# Fitting a nanobody to the lysines and leucines of a fungal ACB domain

How do you bind a surface that is both charged and greasy? This site, on an ACB domain-containing protein from Dothideomycetes, mixes lysines and asparagines with leucine, methionine and phenylalanine across helices and loops. A binder has to cover the nonpolar patches without leaving polar groups buried and unpaired.

All structures and effects here are computed predictions, and none has been confirmed by experiment.

Target sequence: MAPSAEFTKAADDSKKLKQKPNNDELLELYALYKIGNGEDISKVSKPGMFDLTGKAKYNAWQKEVEAGTSAADAQKKYVAKVKELQSKYGSN

Starting nanobody: QVQLVETGGGLVQAGGSLRLSCAASGNSISEYIIGWYRQAPGKQRELVAAITSNDITGYADSVQGRFTISRDNAKNAVYLQMNSLTPEDTAVYFCNAREFFEFGGRPPETYWGQGTQVTVSS

Modelled complex:
Amino acid sequence: MAPSAEFTKAADDSKKLKQKPNNDELLELYALYKIGNGEDISKVSKPGMFDLTGKAKYNAWQKEVEAGTSAADAQKKYVAKVKELQSKYGSN
Amino acid sequence: QVQLVETGGGLVQAGGSLRLSCAASGNSISEYIIGWYRQAPGKQRELVAAITSNDITGYADSVQGRFTISRDNAKNAVYLQMNSLTPEDTAVYFCNAREFFEFGGRPPETYWGQGTQVTVSS
Repeated sequence: MAPSAEFTKAADDSKKLKQKPNNDELLELYALYKIGNGEDISKVSKPGMFDLTGKAKYNAWQKEVEAGTSAADAQKKYVAKVKELQSKYGSN
Repeated sequence: QVQLVETGGGLVQAGGSLRLSCAASGNSISEYIIGWYRQAPGKQRELVAAITSNDITGYADSVQGRFTISRDNAKNAVYLQMNSLTPEDTAVYFCNAREFFEFGGRPPETYWGQGTQVTVSS
């Protein structure tokens, strides 16, 4: 699935928030971004025992895959989440 | 800007227990990965235990089952409970705070405490 123009713009906009979102918000964006780009979690290695950041990212991605989110739906959810964060944190 | 202060070190007999505290000031550490490191004389500093903002933990093999890391965000503090201590646990223990995510194009922030001495006698 090719990324939509809205999805591509939202990815840019997420880097321009005036304040850093909390880790749960950033993990949600991460998971939706991976799925929205059509990345396949079965093709990546599980993070090592001490790679705690990688574990958190992998877990967030896996949870979203298990919820059955399609690439198209992930792109839409990503756009909506970035708009929510823009309202909450302000944007440049 | 985060300042970290470790307390709770001291002299303890082998088989004993200590509880280390890492108190943070300046900013909240709730979104940071907090790690306990130790450095024995003549050795490299090693990661002992770490905890993420969502309570994912990790431990070095040498301390697994004996040490427990925990976080209290209301007190802006992290703790290391150390049980069944042996002389090999003798070291200066350091608290470290590291940003989970890079944001805004800047390197992830990292901060170190000054350390607290733990000495385990036989």

Residues are numbered sequentially along each chain, without an antibody numbering scheme. Every substitution is in the nanobody, and each mutant is built on and compared with the best design so far.

## I33→M + N54→G + E99→H

I33 in CDR1 grazes target T53, N54 in CDR2 brushes target L27 and A56, and E99 in CDR3 forms a salt bridge with target K20. The mutant scores far below the starting design and has no reliable pose. Histidine cannot supply glutamate's negative charge, a plausible cost, though any of the three substitutions could be responsible.

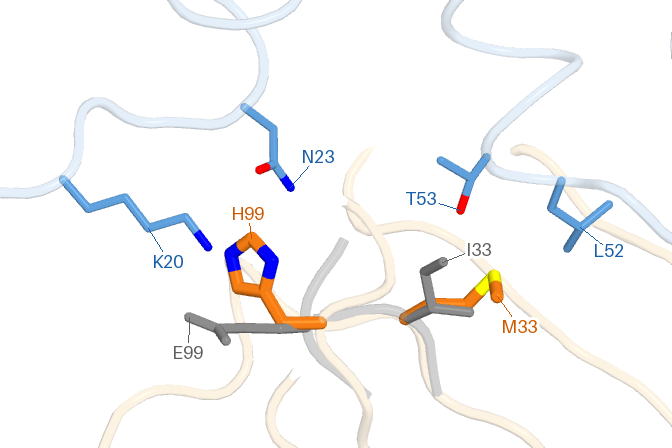
E99→H and I33→M, laid onto the earlier pose near target K20, N23, L52 and T53, with old side chains gray, new ones orange and target residues blue. In every panel, a dashed line is a polar contact in that particular model; the text counts only contacts that most of the models share.

## I33→P + G58→E + F103→H

I33 and CDR2's G58 sit at the fringe, the glycine near target F50 and L52, while F103 in CDR3 lies against target L17, Q19, K20 and P21. This combination is predicted to be severely damaging. Its placement is uncertain, leaving backbone strain from proline, charge beside a greasy patch and a smaller, more polar ring all as suspects.

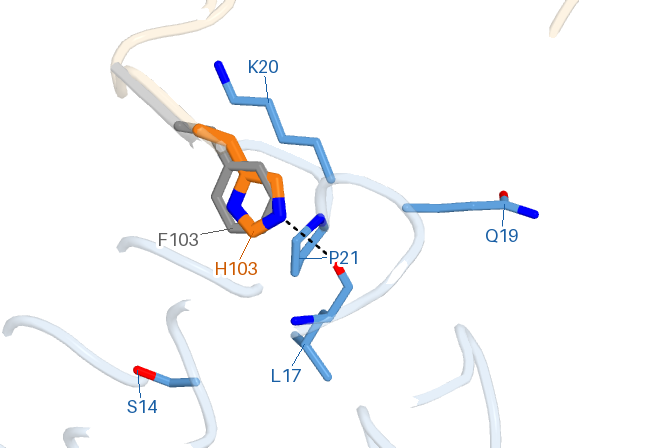
F103→H beside target L17, Q19, K20 and P21.

## G104→R

G104 in CDR3 has no lasting contact with the target. Arginine is predicted to be tolerated, with no real gain, and is not kept. It hydrogen-bonds to the backbone of target L17, but F103 lets go of target P21, so the two effects may cancel.

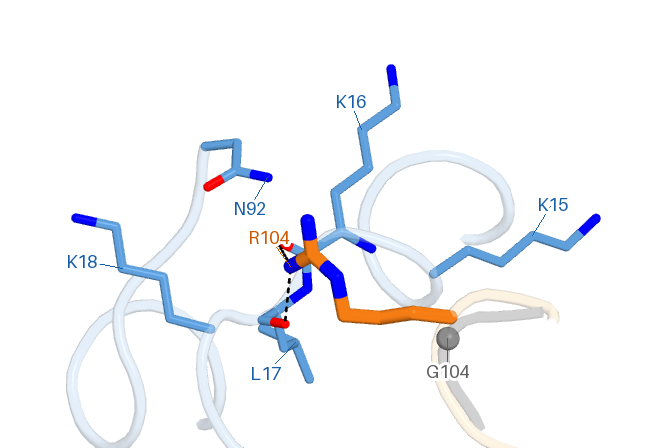
G104→R near target K16, L17 and K18.

## F103→M

The F103 ring covers the target loop at L17, Q19, K20 and P21. With methionine, the mutant scores below the starting design. No dependable pose emerges, but the result suggests that a flexible hydrophobic chain is a poor replacement for a broad, flat ring.

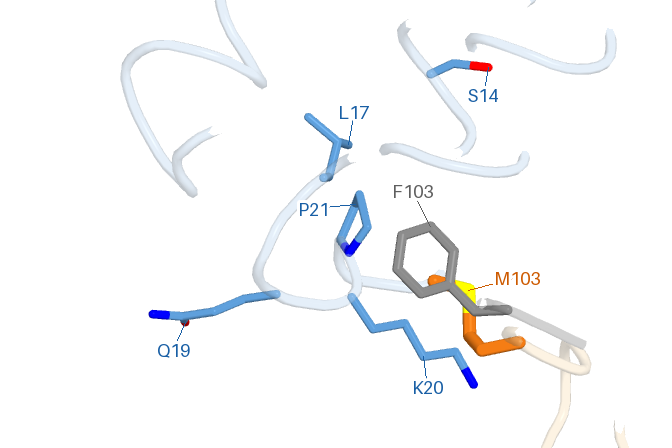
F103→M beside target L17, Q19, K20 and P21.

## R98→Y

R98 in CDR3 makes only glancing contact with target T53. Tyrosine is predicted to destabilize the complex. It meets the same threonine just as lightly, so the contacts do not explain the loss.

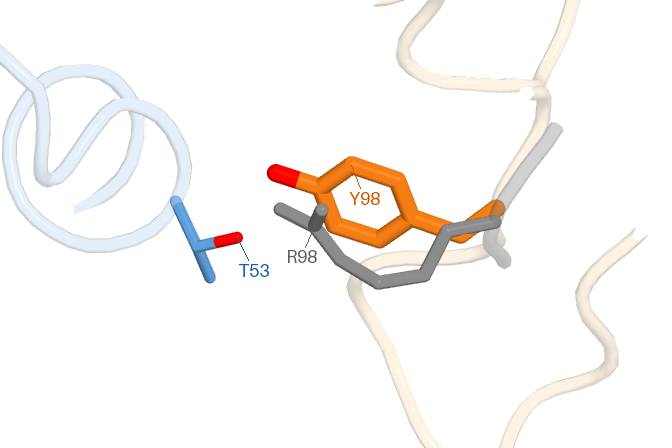
R98→Y next to target T53.

## I56→T + Y59→T + F103→A

In CDR2, I56 rests on target K55 and A56 and Y59 skims target F50, while F103 covers the target's L17 to P21 loop. The mutant scores far below the starting design and cannot be placed with confidence. All three side chains shrink, probably giving up too much nonpolar surface.

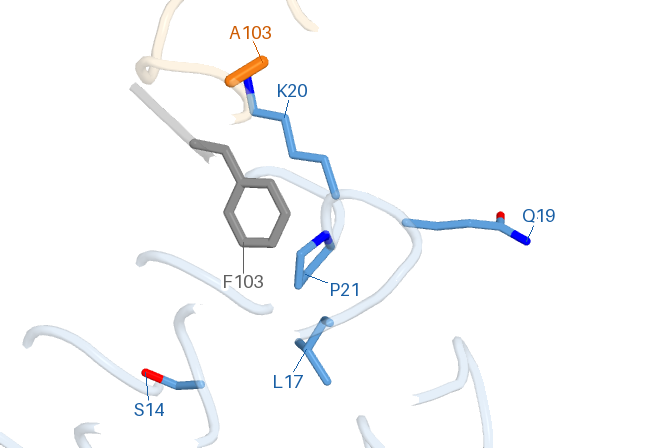
F103→A beside target L17, Q19, K20 and P21.

## I34→V + F100→M + E102→S

F100 in CDR3 presses against target N23, T53 and A56, whereas I34 in CDR1 and E102 in CDR3 make no persistent contact. Together the substitutions are predicted to stabilize the complex, and this becomes the best design so far.

M100 retains the contact with target N23, neighboring F101 picks up target T53, and S102 lightly meets target K20. V34 stays out of the interface. A more pliable residue at 100 may let the loop settle, but no substitution can take the credit alone.

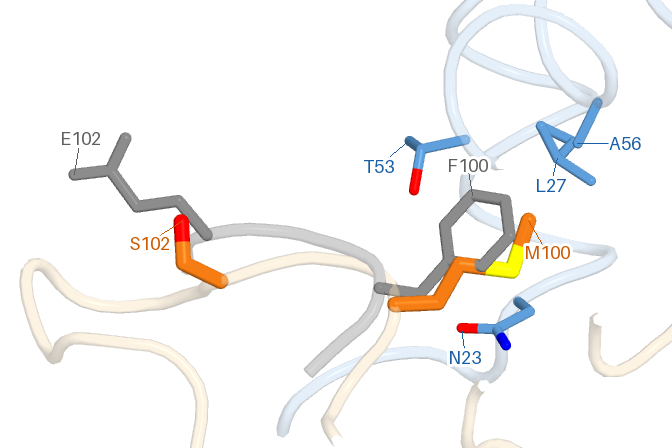
F100→M and E102→S, with target N23, L27, T53 and A56.

## Y59→W

Y59 just reaches target M49 and F50. Tryptophan is predicted to be advantageous and is carried forward.

Its own contacts remain light, and the differences appear elsewhere. N54 hydrogen-bonds to target D24, the T57 backbone bonds to target K55, and M100 reaches target A56, while F101 leaves target T53. The larger ring may help indirectly by adjusting how CDR2 sits.

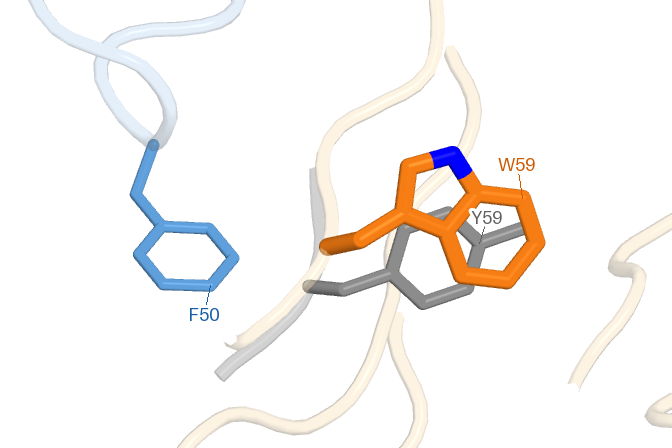
Y59→W next to target F50.

## I51→P + T57→Y + F101→W

In CDR2, I51 grazes target L52 and T57 makes its backbone bond to target K55. F101 nestles among target N23, L26, L27 and K57, with its backbone bonded to target K20. The predicted effect is strongly destabilizing, and no trustworthy pose results. Proline could distort CDR2, or either large aromatic could crowd the interface.

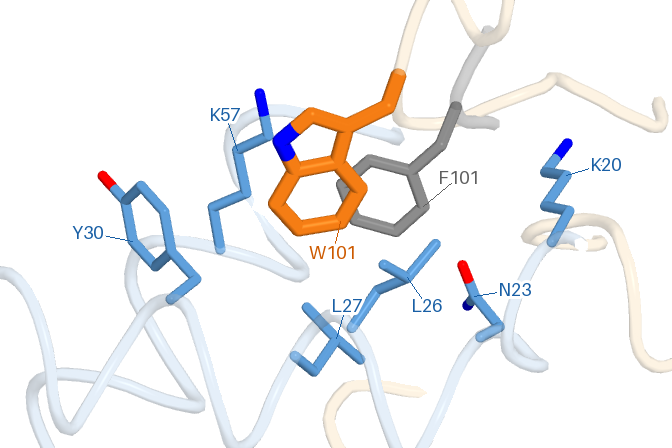
F101→W among target K20, N23, L26, L27, Y30 and K57.

## I56→N

I56 lies against target K55 and A56. Asparagine is predicted to be damaging. Although similar in size, it holds no stable contact, probably because an amide is a poor partner for alanine's methyl group and the hydrocarbon stem of lysine.

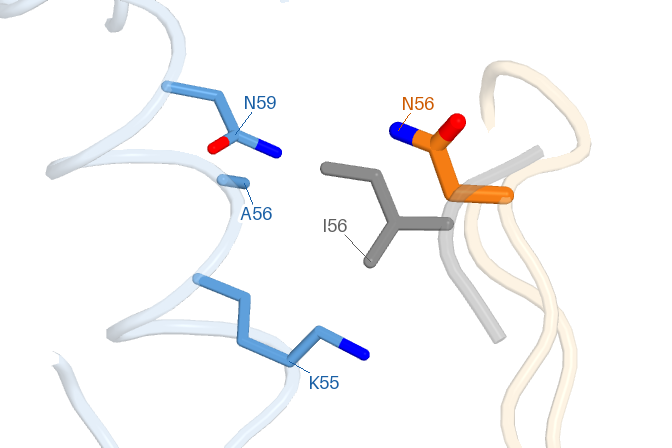
I56→N near target K55, A56 and N59.

## W59→Y + F101→W

W59 brushes target M49 and F50, and F101 occupies the pocket formed by target N23, L26, L27 and K57. This mutant falls far below the best design so far in score.

W101 keeps the backbone bond to target K20, hydrogen-bonds to target N23 and reaches target Y30. However, the restored Y59 skims only target F50, I33 loses its hold on target L52, and T57 its bond to target K55. Undoing Y59→W likely explains part of the drop, and a bulkier residue in the pocket may also push the nanobody out of position.

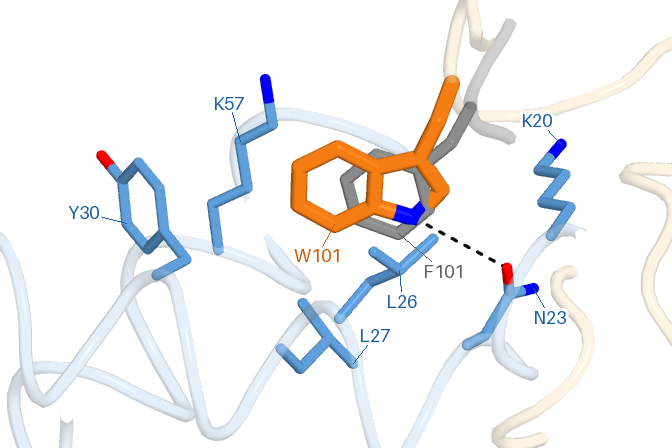
F101→W with target K20, N23, L26, L27, Y30 and K57.

## A50→I + T57→W

A50 in CDR2 sits lightly against target L52, and the T57 backbone bonds to target K55. The pair is predicted to destabilize the complex sharply. I50 packs against the leucine, but W57 only grazes it and the backbone bond is gone. The added bulk may keep CDR2 from seating.

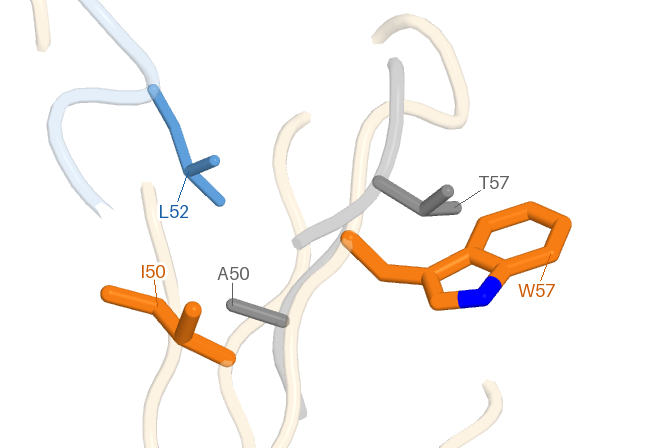
T57→W and A50→I around target L52.

## T52→P + T57→A

The nanobody's T52 leans on target L52, while T57 provides the backbone bond to target K55. The mutant scores below the best design so far.

Neither new residue holds a contact, and I56 slips off target K55, although I33 gains target T53. Alanine can make the same backbone bonds as threonine, so the lost bond suggests that the loop has shifted.

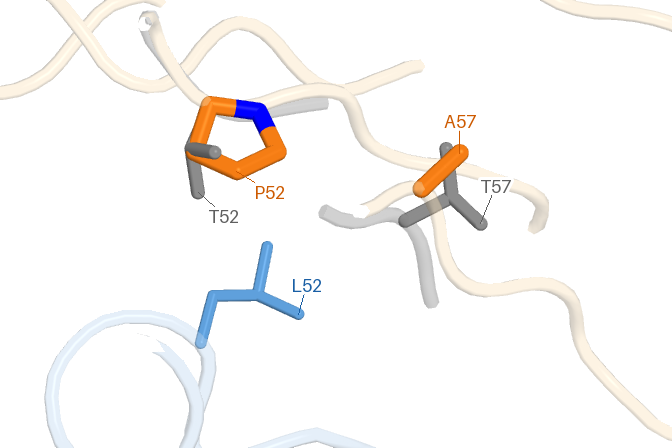
T57→A and T52→P near target L52.

## F103→Y

F103 lies along target L17, Q19, K20 and P21. Tyrosine scores about level with it, and phenylalanine stays.

Y103 hydrogen-bonds to the backbone of target S14 and L17 and packs against target S14, K15, L17, K20 and P21. M100 and F101 gain contacts with target T53, but T57 loses its bond to target K55. Given the methionine result, the aromatic ring seems to be what matters.

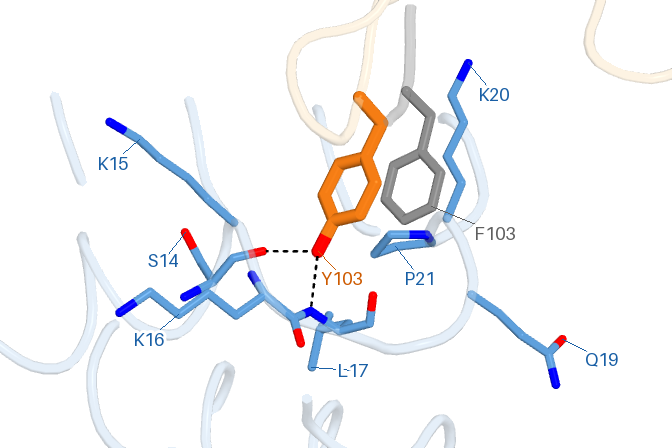
F103→Y along the target stretch from S14 to P21.

## A50→M + I56→V + G58→S

A50 and G58 both lightly touch target L52, with G58 also near target M49 and F50, and I56 rests on target K55 and A56. The set is predicted to be damaging.

M50 packs against target F50 and L52, S58 bonds to the backbone of target M49, and I33 gains target T53. Yet V56 only brushes target L52, and T57 loses its bond. The new contacts apparently do not repay the lost hold on target K55 and A56.

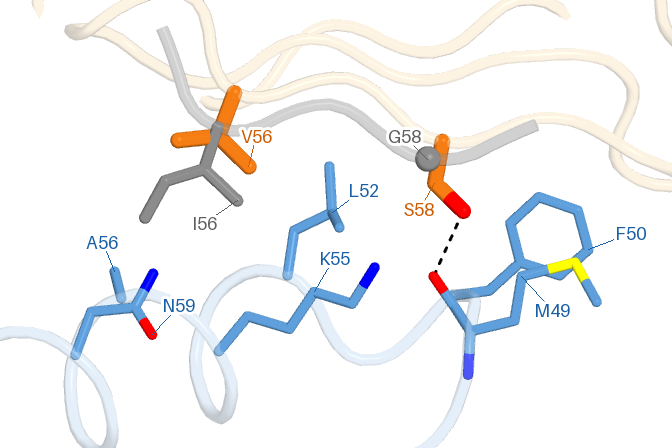
G58→S and I56→V near target M49, F50, L52, K55 and A56.

## T52→P + S53→Y

T52 contacts target L52, and its neighbor S53 hydrogen-bonds to target N23. The prediction is a less stable complex.

Y53 spreads over target N23, L27 and A56 and bonds to target D24, while I33, R98 and M100 also gain packing. But P52 loses the leucine, N54 and T57 lose their hydrogen bonds, and F101 leaves target N23. Both mutants with P52 give up similar CDR2 contacts, which casts suspicion on proline without isolating it.

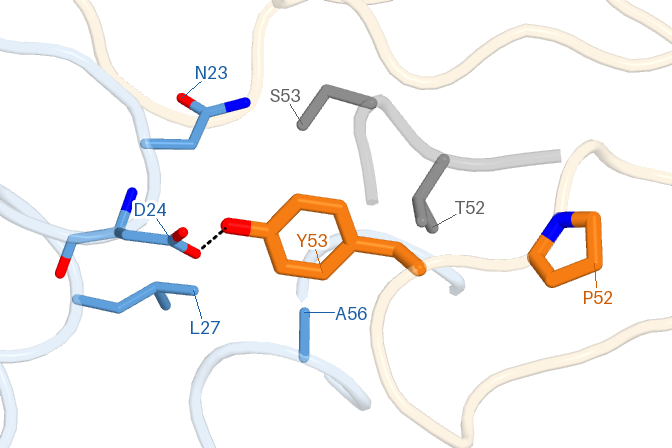
S53→Y and T52→P, with the old binder laid onto the new pose, near target N23, D24, L27 and A56.

## A50→I

The methyl group of A50 just meets target L52. Isoleucine alone scores far below the best design so far.

It packs against that leucine, but I33 loses the same residue and I56 comes away from target K55 and A56. A larger side chain here seems to act as a wedge, which would also fit the earlier mutants carrying I50 or M50.

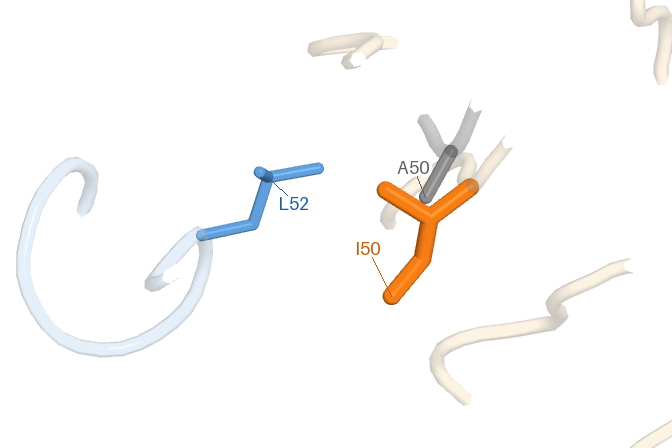
A50→I against target L52.

## G104→R + T110→S

Neither G104 nor T110, both in CDR3, has a stable target contact. The mutant scores above the best design so far, and both substitutions are kept.

R104 hydrogen-bonds to the backbone of target K16 and L17, S110 stays clear of the target, and N54 loses its bond to target D24. Arginine suits backbone carbonyls, even in a lysine-rich loop. Since it made no difference on its own in the starting design, the gain may depend on S110 or on the substitutions adopted since.

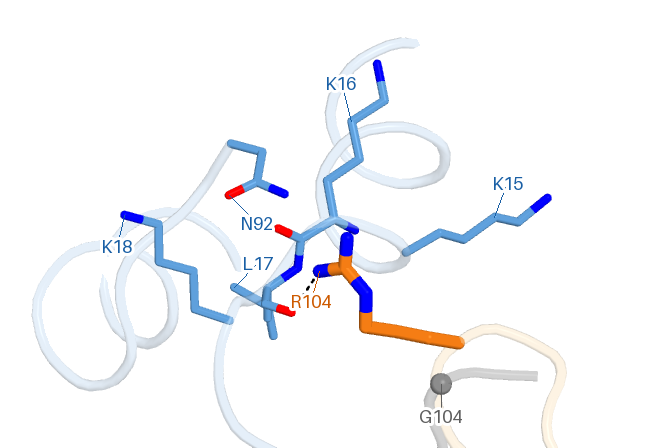
G104→R beside target K16, L17 and K18.

## I33→F + M100→S

I33 sits on target L52, and M100 spans target N23, T53 and A56. These substitutions are predicted to be highly damaging and are dropped.

F33 covers target L52, T53 and A56, S100 bonds to target N23 and T53, and CDR2 picks up some packing. Meanwhile E31 stops packing against target N23, I56 leaves target A56, and R104 loses target K16. Crowding at 33 or lost nonpolar bulk at 100 could be the cause.

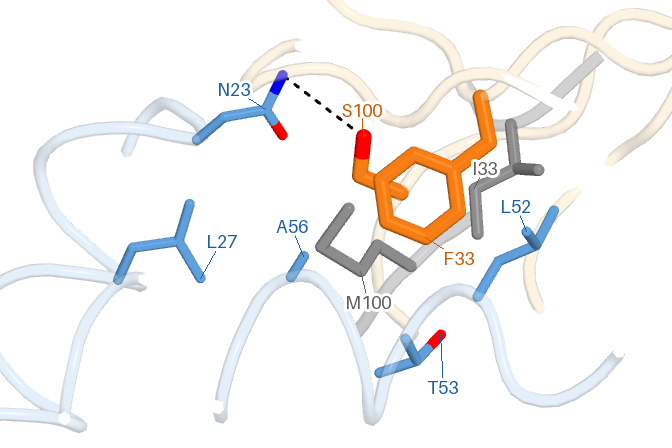
M100→S and I33→F with target N23, L27, L52, T53 and A56.

## The resulting design

The best design overall carries I34→V + Y59→W + F100→M + E102→S + G104→R + T110→S. It scores far above the start, and its interface is predicted with confidence.

Final nanobody: QVQLVETGGGLVQAGGSLRLSCAASGNSISEYIVGWYRQAPGKQRELVAAITSNDITGWADSVQGRFTISRDNAKNAVYLQMNSLTPEDTAVYFCNAREMFSFRGRPPESYWGQGTQVTVSS

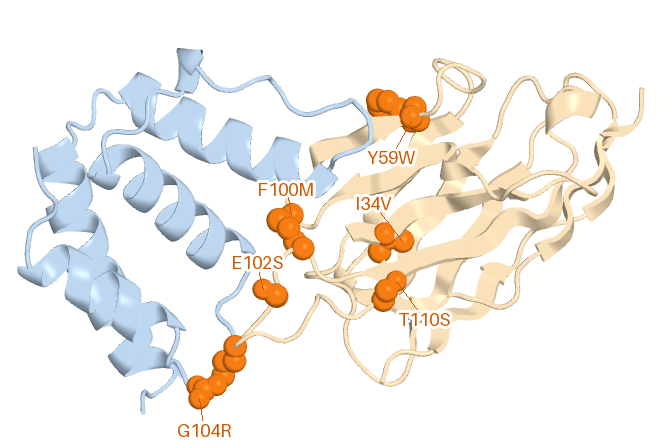
The final complex, with the target pale blue, the nanobody pale orange and the changed side chains as orange spheres.

## What this target wants

The predictions favor a CDR3 with nonpolar side chains in the middle and charged ones on either side. F101 fills the pocket at target N23, L26, L27 and K57, M100 covers target N23, T53 and A56, and position 103 prefers phenylalanine or tyrosine against the loop around target K20. E99 pairs with that lysine, while R104 bonds to the nearby target backbone. Outside CDR3, E31 and S53 offer hydrogen bonds to target N23.

Around target L52, the modelled fit favors modest side chains: I33, T52 and especially the small A50. Hydrophobic I56 and the T57 backbone hold the target helix at K55 and A56, while framework L47 rests on target F50 and tryptophan is preferred at 59 nearby.

The predictions argue against bulk at 50, asparagine at 56, tyrosine at 98 and loss of the ring at 103. Prolines in CDR1 or CDR2 and tryptophan at 101 also fare poorly, though they appear only in combinations. Above all, an added contact is seldom predicted to pay when it displaces those already in place.